Mutational analysis of a nanobody designed against an N-acetyltransferase domain

The starting design was a nanobody (VHH) modelled against a strand and neighbouring helix of an N-acetyltransferase domain-containing protein from Actinomycetes. All structures and outcomes described here are computed predictions, with no binding experiments behind them.

Target sequence, possibly one domain of the protein: MGRYLNRPASSGEVNDAMGSDPNHDLVPPNGLFLLARVAGRPVGCVGLRLLVPDIAEIKRMYVRPEVRGLGLGADLLAAAEDAAHALGATRTRLDTRHDLVEARRLYASHGYVEIPPYSDNPYADHWFEKRLA

Starting nanobody: QVQLVESGGGLVQAGGSLRLSCAASGFTVNVWRMEWYRQAPGKEREGVASIRNNGHGTRYADSVKGRFTISRDNAKNTVYLQMNSLKPEDTAVYYCNVAILYGGVELDYYWGQGTQVTVSA

In silico complex, binder last:
Amino acid sequence: MGRYLNRPASSGEVNDAMGSDPNHDLVPPNGLFLLARVAGRPVGCVGLRLLVPDIAEIKRMYVRPEVRGLGLGADLLAAAEDAAHALGATRTRLDTRHDLVEARRLYASHGYVEIPPYSDNPYADHWFEKRLA
Amino acid sequence: QVQLVESGGGLVQAGGSLRLSCAASGFTVNVWRMEWYRQAPGKEREGVASIRNNGHGTRYADSVKGRFTISRDNAKNTVYLQMNSLKPEDTAVYYCNVAILYGGVELDYYWGQGTQVTVSA
């Protein structure tokens, strides 16, 4: 079942995709989870974890459809990169499905380069990496 | 509560200049990102220029690059948009948008009311 194919994920689908301890690694000291809010309403999120001391992985990026096109995805990505740098990482990595064209465009325009698979995620088709300054 | 005070809009002749300001207050941390958007009659709202607090620098729409400059004064939590060589197609309502990052884990977004910029031929 594709989480992002042709429809927004429901709350149940998000919980299923995050099944066993979905935010375990996305907490301090070696990770974090960021929320974006408009007028107090959660409208997006992104998670971060260290894979190894110098490489962080960005996960669980989501922006609600009704607020897309306002730069929230780019903001969440930049905030996650800032957090990765603060944790000591020199690179950030992420994966995505082939049919998430907007996500792939976002990553390409923000300095991400496609690399060979680094994970066994069955829902990913593309893997990316950015070297942080 | 968070407040945004926009100023500097008005009427100007083509080729002229204006400087927009957006002062943000009512929070305990610096503004993480400020951005100017604009919306012309019958058009979709578009991003014009953005600036972040930690060295990711500035970004500009292609249509304003080289003519507009965004800058910020962190001590006043104020962002500026210097608009030079103004053209009639720059006529729009300009909106300030700020993002505040609390505790490194929460981005809260706030919008100004907008200020009218009118560029006469």
């Amino acid at each position: 079942m594709g989480r992002y194919l042709n429809r927004p994920a429901s709350s149940g689908e998000v919980n299923d995709a995050m099944g066993s301890d979905p935010n375990h690694d996305l907490v301090p000291p070696n990770g974090l989870f960021l929320l974006a809010r408009v007028a107090g309403r959660p409208v997006g999120c992104v998670g971060l974890r260290l894979l190894v001391p110098d490489i962080a992985e960005i996960k669980r990026m989501y922006v609600r459809p009704e607020v897309r096109g306002l730069g929230l995805g780019a903001d969440l990505l930049a905030a996650a990169e800032d957090a990765a740098h603060a944790l000591g990482a020199t690179r950030t990595r992420l994966d995505t499905r082939h049919d998430l064209v907007e996500a792939r465009r976002l990553y390409a325009s923000h300095g991400y380069v496609e690399i060979p698979p680094y994970s066994d995620n069955p829902y990913a088709d593309h893997w990316f990496e950015k070297r942080l300054a | 509560q968070v407040q945004l005070v926009e100023s500097g809009g008005g009427l100007v002749q083509a080729g002229g200049s204006l400087r927009l300001s957006c002062a943000a207050s009512g929070f305990t941390v610096n503004v993480w990102r400020m951005e100017w958007y604009r919306q012309a009659p019958g058009k979709e709202r578009e991003g014009v220029a953005s600036i972040r607090n930690n060295g990711h620098g500035t970004r500009y729409a292609d249509s304003v690059k080289g003519r507009f400059t965004i800058s910020r004064d962190n001590a006043k939590n104020t962002v500026y948009l210097q608009m030079n060589s103004l053209k009639p197609e720059d006529t729009a309502v300009y909106y300030c948008n700020v993002a505040i990052l609390y505790g490194g884990v929460e981005l809260d977004y706030y919008w100004g009311q907008g200020t009218q910029v009118t560029v006469s031929a």

Numbering runs sequentially along each chain and follows no antibody scheme. Residues belong to the nanobody unless identified as the target's.

CDR3 lay along the target strand, with Val105, Leu107 and Tyr109 forming backbone hydrogen bonds to target Leu35 and Arg37. The side chains of Leu107 and Tyr109 reached across to the helix, while Glu106 formed a salt bridge with target Arg37. In CDR1, Trp32 rested against target Ala78 and Ala79, and Arg33 paired with target Asp75. Asn54 in CDR2 hydrogen-bonded to target Asp82, and framework Tyr37 to the backbone of target Leu70. This design was the first reference, meaning the best design so far, on which each step was built and against which it was judged.

Step 1. Val29Phe, Arg52Tyr, Asn54Arg and Asp108Tyr were introduced together. Val29 had no steady target contact, Arg52 and Asp108 grazed target Ala78 and Arg37 respectively, and Asn54 hydrogen-bonded to target Asp82. The variant scored far below the reference. It had no reliable pose, so contacts could not show which mutation was responsible.

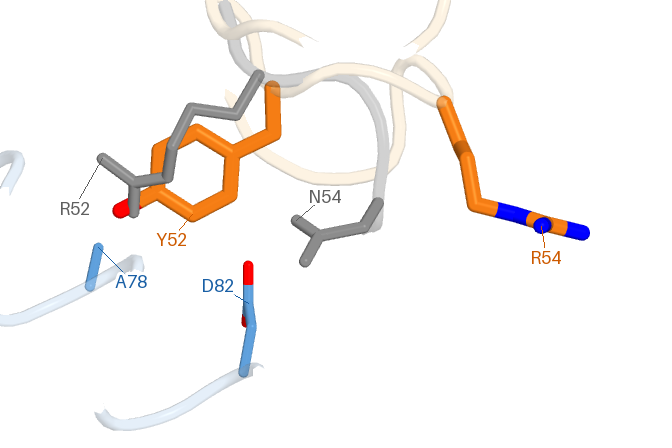
Arg52Tyr and Asn54Arg are overlaid on the reference pose, with old side chains gray, new ones orange, and target Ala78 and Asp82 blue. The close-ups each come from a single predicted structure, whose polar contacts are dashed; the discussion ignores those that don't recur across predictions.

Step 2. CDR3 received Gly104Ser, Val105Tyr, Leu107Lys and Tyr109Val. Gly104 brushed target Leu34, and the other three paired with the strand. Leu107 also packed against target Ala36, Asp75 and Leu76, and Tyr109 against target Val38, Leu72 and Asp75. This combination scored far below the reference and could not be placed with confidence. A charge at the largely nonpolar Leu107 site and a shorter side chain at 109 were both plausible costs.

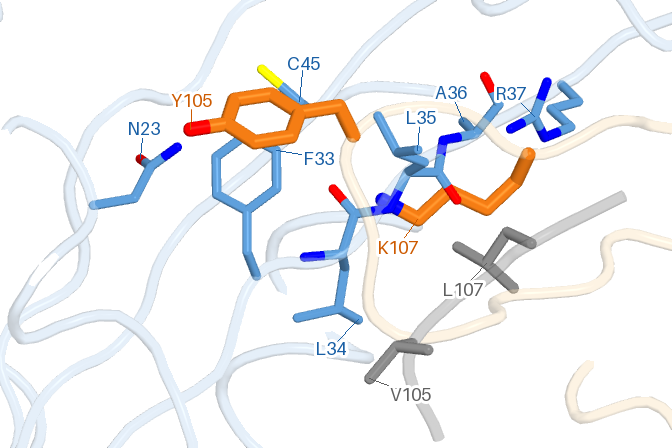
Leu107Lys and Val105Tyr are overlaid on the reference pose beside target Leu34, Leu35, Ala36 and Arg37.

Step 3. Leu107Ser and Tyr109Ser changed the two side chains spanning the target's strand and helix. The result scored far below the reference, with no dependable pose. Serine can make the same backbone hydrogen bonds, so lost side-chain contacts were the likelier cause.

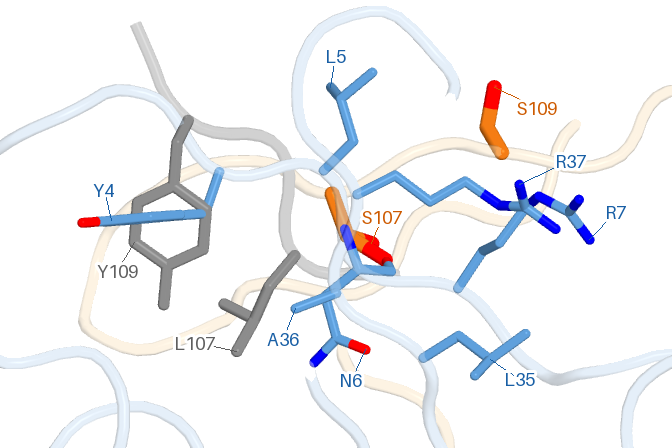
Leu107Ser and Tyr109Ser appear with target residues including Leu35, Ala36 and Arg37.

Step 4. Arg52Thr, Val105Leu, Asp108Phe and Tyr109Phe were combined. Arg52 and Asp108 met the target only lightly, Val105 paired with target Leu35, and Tyr109 hydrogen-bonded to target Asp75 besides packing there. The design scored far below the reference, and its placement was uncertain. Phenylalanine lacks the hydroxyl needed for that bond, which may have mattered, although the other mutations could also have contributed.

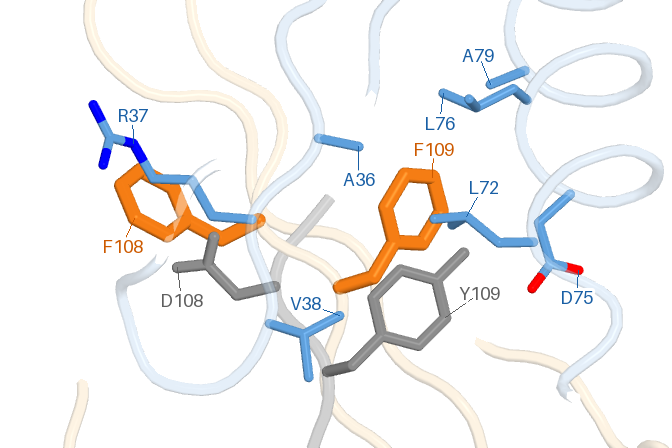
Tyr109Phe and Asp108Phe are shown with target Arg37, Val38, Leu72 and Asp75.

Step 5. The mutations were Asn54Lys, Leu107Tyr, Asp108Glu and Tyr109Glu. Asn54 had bonded to target Asp82 and Asp108 had skimmed target Arg37, while Leu107 and Tyr109 packed between strand and helix. Scoring far below the reference, the variant gave no trustworthy pose. Glu109 may have been repelled by target Asp75, and tyrosine may have crowded the leucine's site.

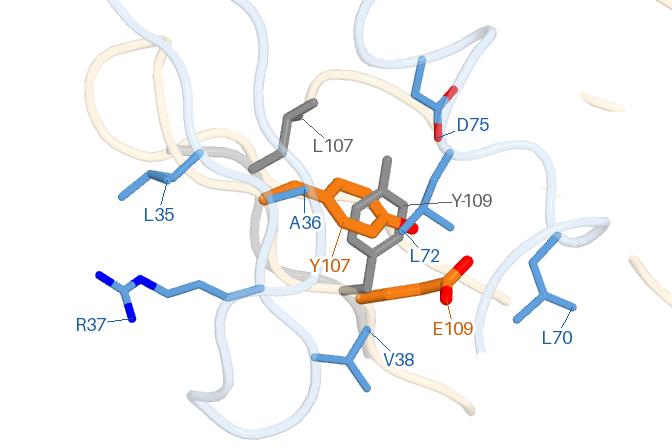
Leu107Tyr and Tyr109Glu are overlaid on the reference pose near target Ala36, Val38, Leu72 and Asp75.

Step 6. Val105Thr altered a residue whose backbone bonded to target Leu35. It scored above the reference and was carried forward. Thr105 kept the same bond, so its direct contacts did not explain the gain. Threonine retains valine's strand-favoring branched shape while adding a hydroxyl, which might suit a partly exposed position. In this model Arg52 also formed a salt bridge with target Asp75.

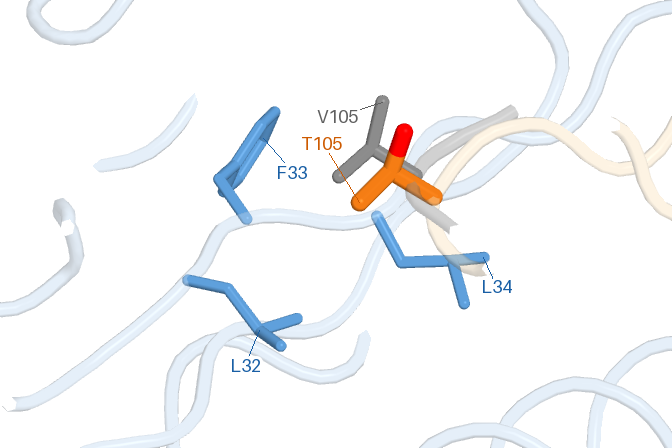
Val105Thr is shown beside target Leu32, Phe33 and Leu34.

Step 7. Leu101Ile was paired with the reversion Thr105Val. Leu101 had lightly touched target Leu34, and Thr105 bonded to target Leu35. The pair scored below the reference. Val105 kept the backbone bond, but Ile101 had no steady contact, and the salt bridge from Arg52 to target Asp75 disappeared, although Glu106 gained packing against target Arg37. Undoing step 6 probably contributed, leaving the effect of Ile101 unresolved.

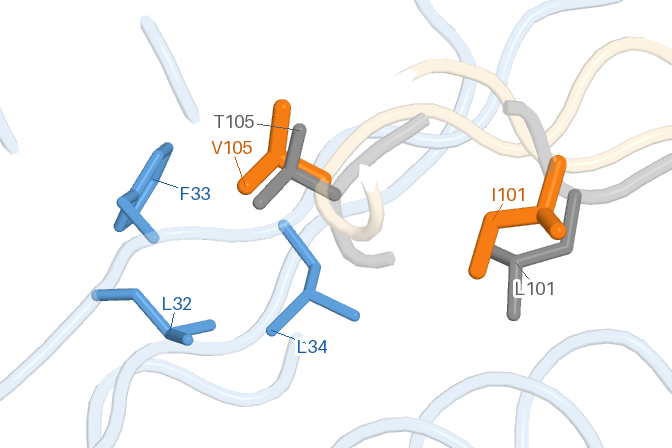
Thr105Val and Leu101Ile appear with target Leu32, Phe33 and Leu34.

Step 8. Arg52Lys, Ala99Ile, Gly104Phe and Leu107Asp came next. Arg52 paired with target Asp75, Ala99 had no steady contact, Gly104 grazed target Leu34, and Leu107 sat against target Leu34, Ala36, Asp75 and Leu76. The variant scored far below the reference and lacked a reliable pose. One likely penalty was a carboxylate at 107, among nonpolar groups and beside an acidic target residue.

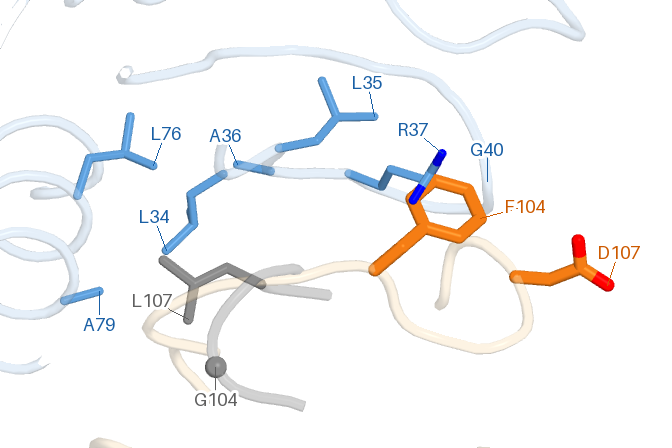
Leu107Asp and Gly104Phe are overlaid on the reference pose near target Leu34, Ala36 and Leu76.

Step 9. Thr105Ile and Leu107Tyr changed two residues bonded to the target strand, the second also packed against the helix. Together they scored far below the reference. No contacts could be assigned confidently, but as in step 5, a rigid aromatic ring may have fitted poorly in the space leucine occupied.

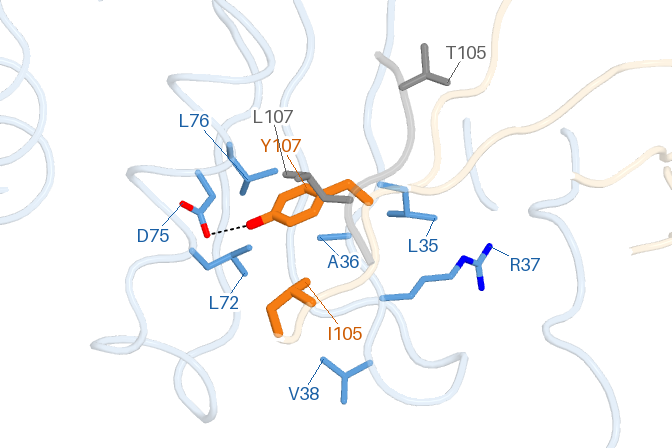
Leu107Tyr and Thr105Ile are shown with target Leu35, Ala36, Asp75 and Leu76.

Step 10. Leu107Trp and Asp108Trp replaced the leucine lying against target Ala36 and Leu76 and the aspartate grazing target Arg37. This design scored far below the reference, with its position unresolved. Two large rings may have obstructed strand pairing, suggesting that hydrophobicity alone was not enough here.

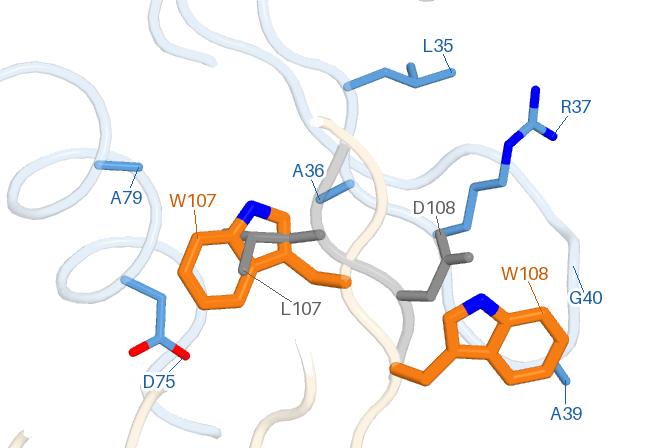
Leu107Trp and Asp108Trp appear with target Ala36, Arg37, Asp75 and Ala79.

Step 11. Asn54Ser changed a residue that, in the current reference, only brushed target Asp82. The variant scored about level with the reference and was not retained. Ser54 made a similarly faint contact, consistent with a peripheral position that accepted either small polar side chain.

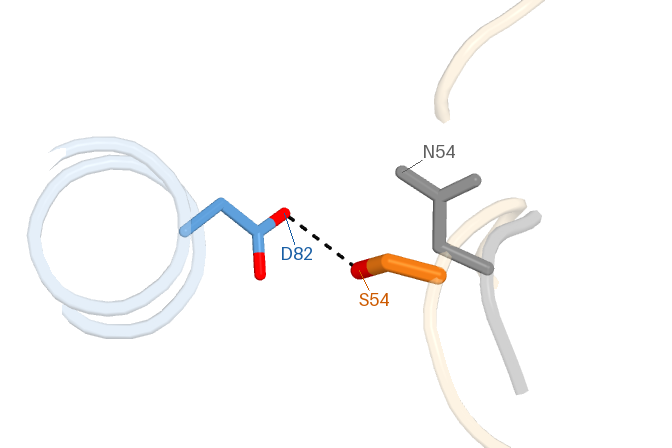
Asn54Ser is shown beside target Asp82.

Step 12. Asp108Ala and Tyr109Ser were made together. Asp108 had little contact with target Arg37, whereas Tyr109 bonded to that residue's backbone, packed against target Val38 and Leu72, and hydrogen-bonded to target Asp75. The pair scored far below the reference and yielded no credible pose. With Leu107 unchanged, this suggested that shortening side chain 109 was costly, although Asp108Ala was not tested separately.

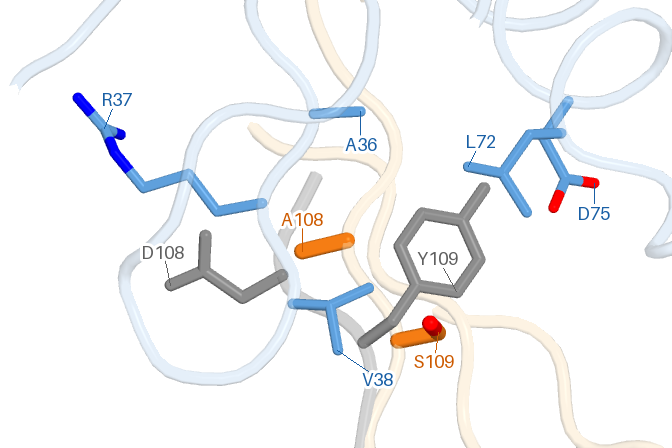
Tyr109Ser and Asp108Ala are overlaid on the reference pose near target Arg37, Val38, Leu72 and Asp75.

Step 13. Arg52Tyr and Asp108Ser replaced a salt-bridge partner of target Asp75 and a marginal neighbour of target Arg37. The variant scored above the reference and took its place. Tyr52 hydrogen-bonded to target Asp75 and packed against target Ala78, Ser108 remained marginal, and Glu106 regained packing against target Arg37. Tyrosine may have helped by combining a polar bond with nonpolar contact on the helix, but neither mutation was isolated.

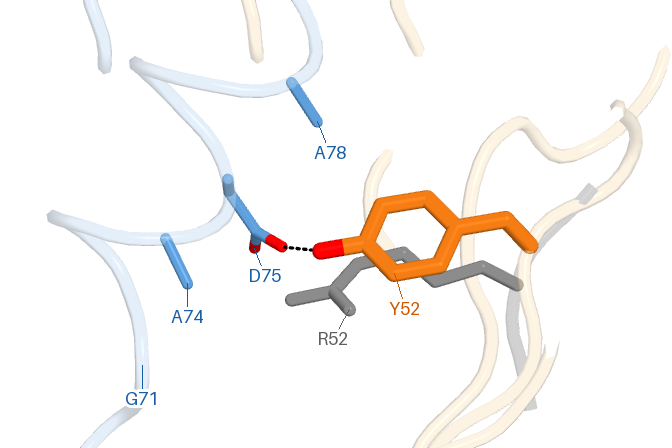
Arg52Tyr appears with target Gly71, Ala74, Asp75 and Ala78.

Step 14. Tyr109Asn alone replaced the ring that contacted target Val38, Leu72 and Asp75. It scored far below the reference. Asn109 kept only the backbone bond to target Arg37. The pose shifted, with Arg33 losing its packing against target Asp75, and Leu107 against target Leu34. Asparagine was probably too short to reach the helix and steady the surrounding interface.

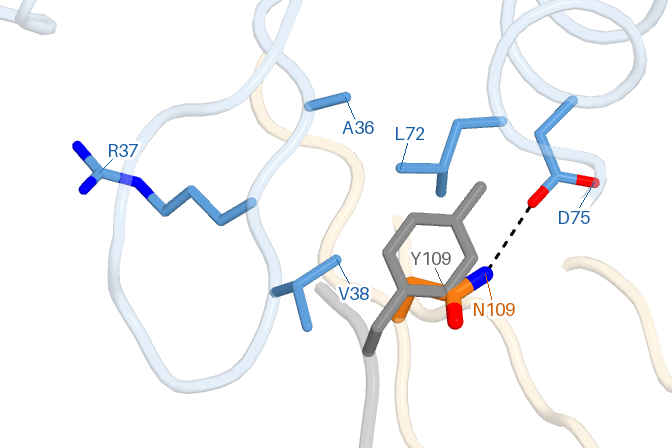
Tyr109Asn is shown with target Arg37, Val38, Leu72 and Asp75.

Step 15. Asn30Ser in CDR1 and Tyr102Met in CDR3 changed residues with no steady target contact. The design scored about the same as the reference, which stayed in place. Neither new side chain engaged the target, probably explaining the tolerance, and new packing of framework Trp111 against target Val38 brought no evident benefit.

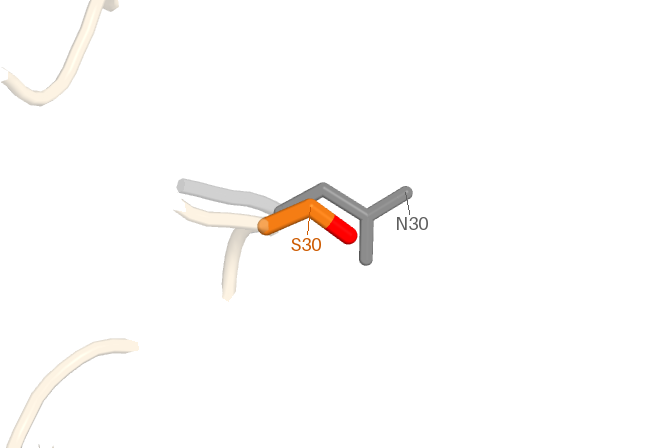
Asn30Ser is shown with no target residue close enough to draw.

Step 16. Leu107Tyr and Tyr109Asp again changed both residues packed between the target's strand and helix. The result scored far below the reference and could not be placed reliably. A short, acidic side chain near target Asp75 may have compounded a poor aromatic fit at 107.

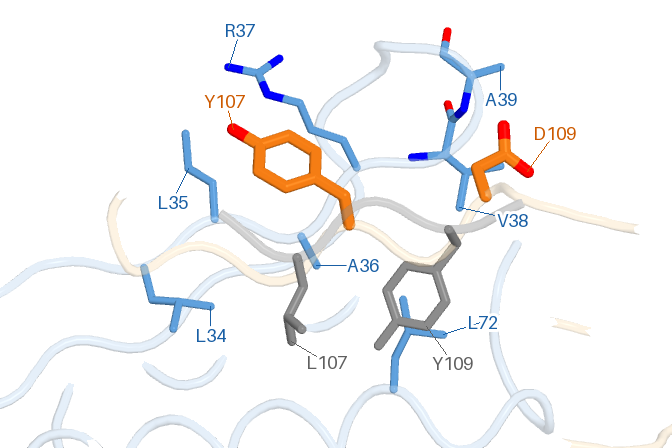
Leu107Tyr and Tyr109Asp are overlaid on the reference pose near target Leu34, Ala36, Val38 and Leu72.

Step 17. Glu106Tyr and Leu107Pro replaced the salt-bridge partner of target Arg37 and the residue whose backbone bonded to target Leu35 and Arg37. This pair scored far below the reference, without a dependable pose. Proline has no backbone amide hydrogen and probably interrupted strand pairing, while tyrosine could not preserve the salt bridge.

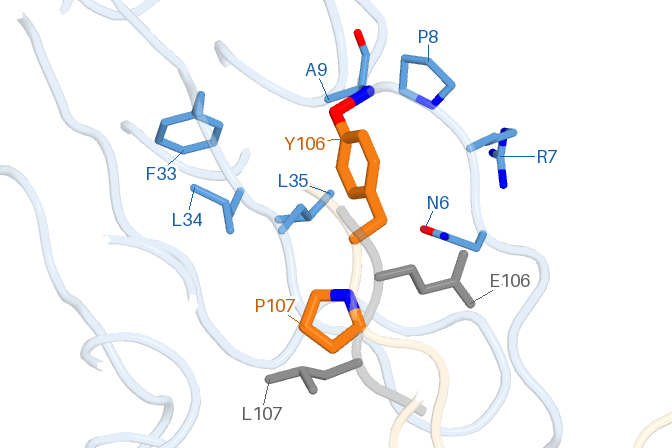
Glu106Tyr and Leu107Pro appear with target residues including Phe33, Leu34 and Leu35.

Step 18. Asn53Ser, Asn54Ala, Tyr102Met and Tyr109Arg were combined. Asn53 and Tyr102 had no steady contacts, Asn54 hydrogen-bonded to target Asp82 in this reference, and Tyr109 engaged target Arg37, Val38, Leu72 and Asp75. The variant scored above the reference, and all four mutations were kept. Arg109 preserved the backbone bond to target Arg37 and packing against target Leu72, adding a salt bridge with target Asp75 and a hydrogen bond to the backbone of target Leu70. The other three new residues made no steady contact. Elsewhere, Tyr37 and Arg59 gained bonds to the backbones of target Gly71 and Ser109 respectively, while Glu35 came near the like-charged target Asp75. Glu106 lost packing against target Arg37, and Leu107 against target Leu34. Arginine's reach and positive charge offered a plausible explanation, but its contribution was not isolated.

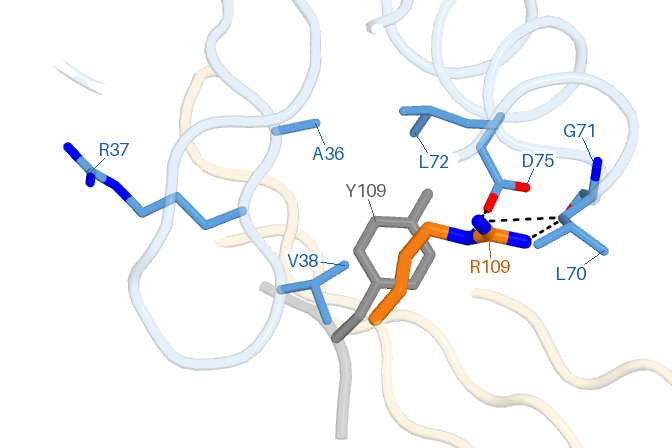
Tyr109Arg is shown with target Arg37, Leu70, Leu72 and Asp75.

The design from step 18 was the best overall. It scored far above the start and had a confidently predicted interface, carrying Arg52Tyr, Asn53Ser, Asn54Ala, Tyr102Met, Val105Thr, Asp108Ser and Tyr109Arg.

Final nanobody: QVQLVESGGGLVQAGGSLRLSCAASGFTVNVWRMEWYRQAPGKEREGVASIYSAGHGTRYADSVKGRFTISRDNAKNTVYLQMNSLKPEDTAVYYCNVAILMGGTELSRYWGQGTQVTVSA

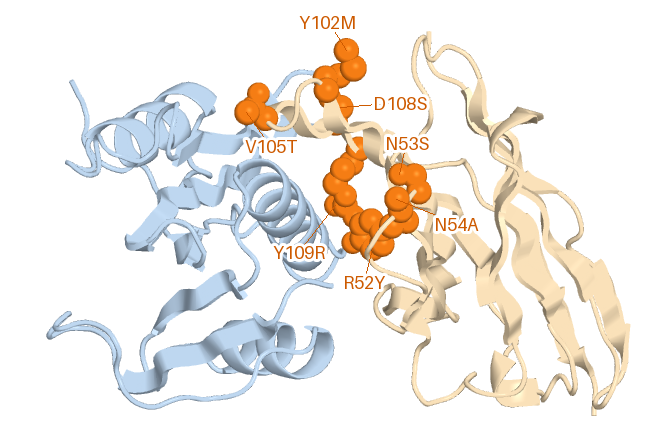
The final complex shows the target in pale blue and the nanobody in pale orange, with side chains that differ from the start as orange spheres.

The predictions favored a CDR3 that paired with target Leu35 and Arg37 through the backbones of positions 105, 107 and 109. Threonine was preferred to valine at 105 and lay against target Leu32 in the final model. Leucine was favored at 107, where every replacement scored far below its reference, though always alongside other mutations. Position 109 appeared to need a long side chain that could both pack against target Leu72 and bond to target Asp75, as tyrosine and arginine did.

On the helix, the favored design surrounded target Asp75 with the positive charges of Arg33 and Arg109 and the hydroxyl of Tyr52, while the rings of Trp32 and Tyr52 covered target Ala78. Framework Tyr37, Arg45 and Trp111 packed against target Leu70, and His56 and Arg59 bonded to target Asp82 and His110 respectively, although these five positions were never varied. Positions 30, 53, 54 and 102 tolerated some substitutions, and 108 accepted serine. For predicted binding, the choices to avoid were short or acidic residues at 109, probably phenylalanine there too, and charged, aromatic, small polar or proline residues at 107.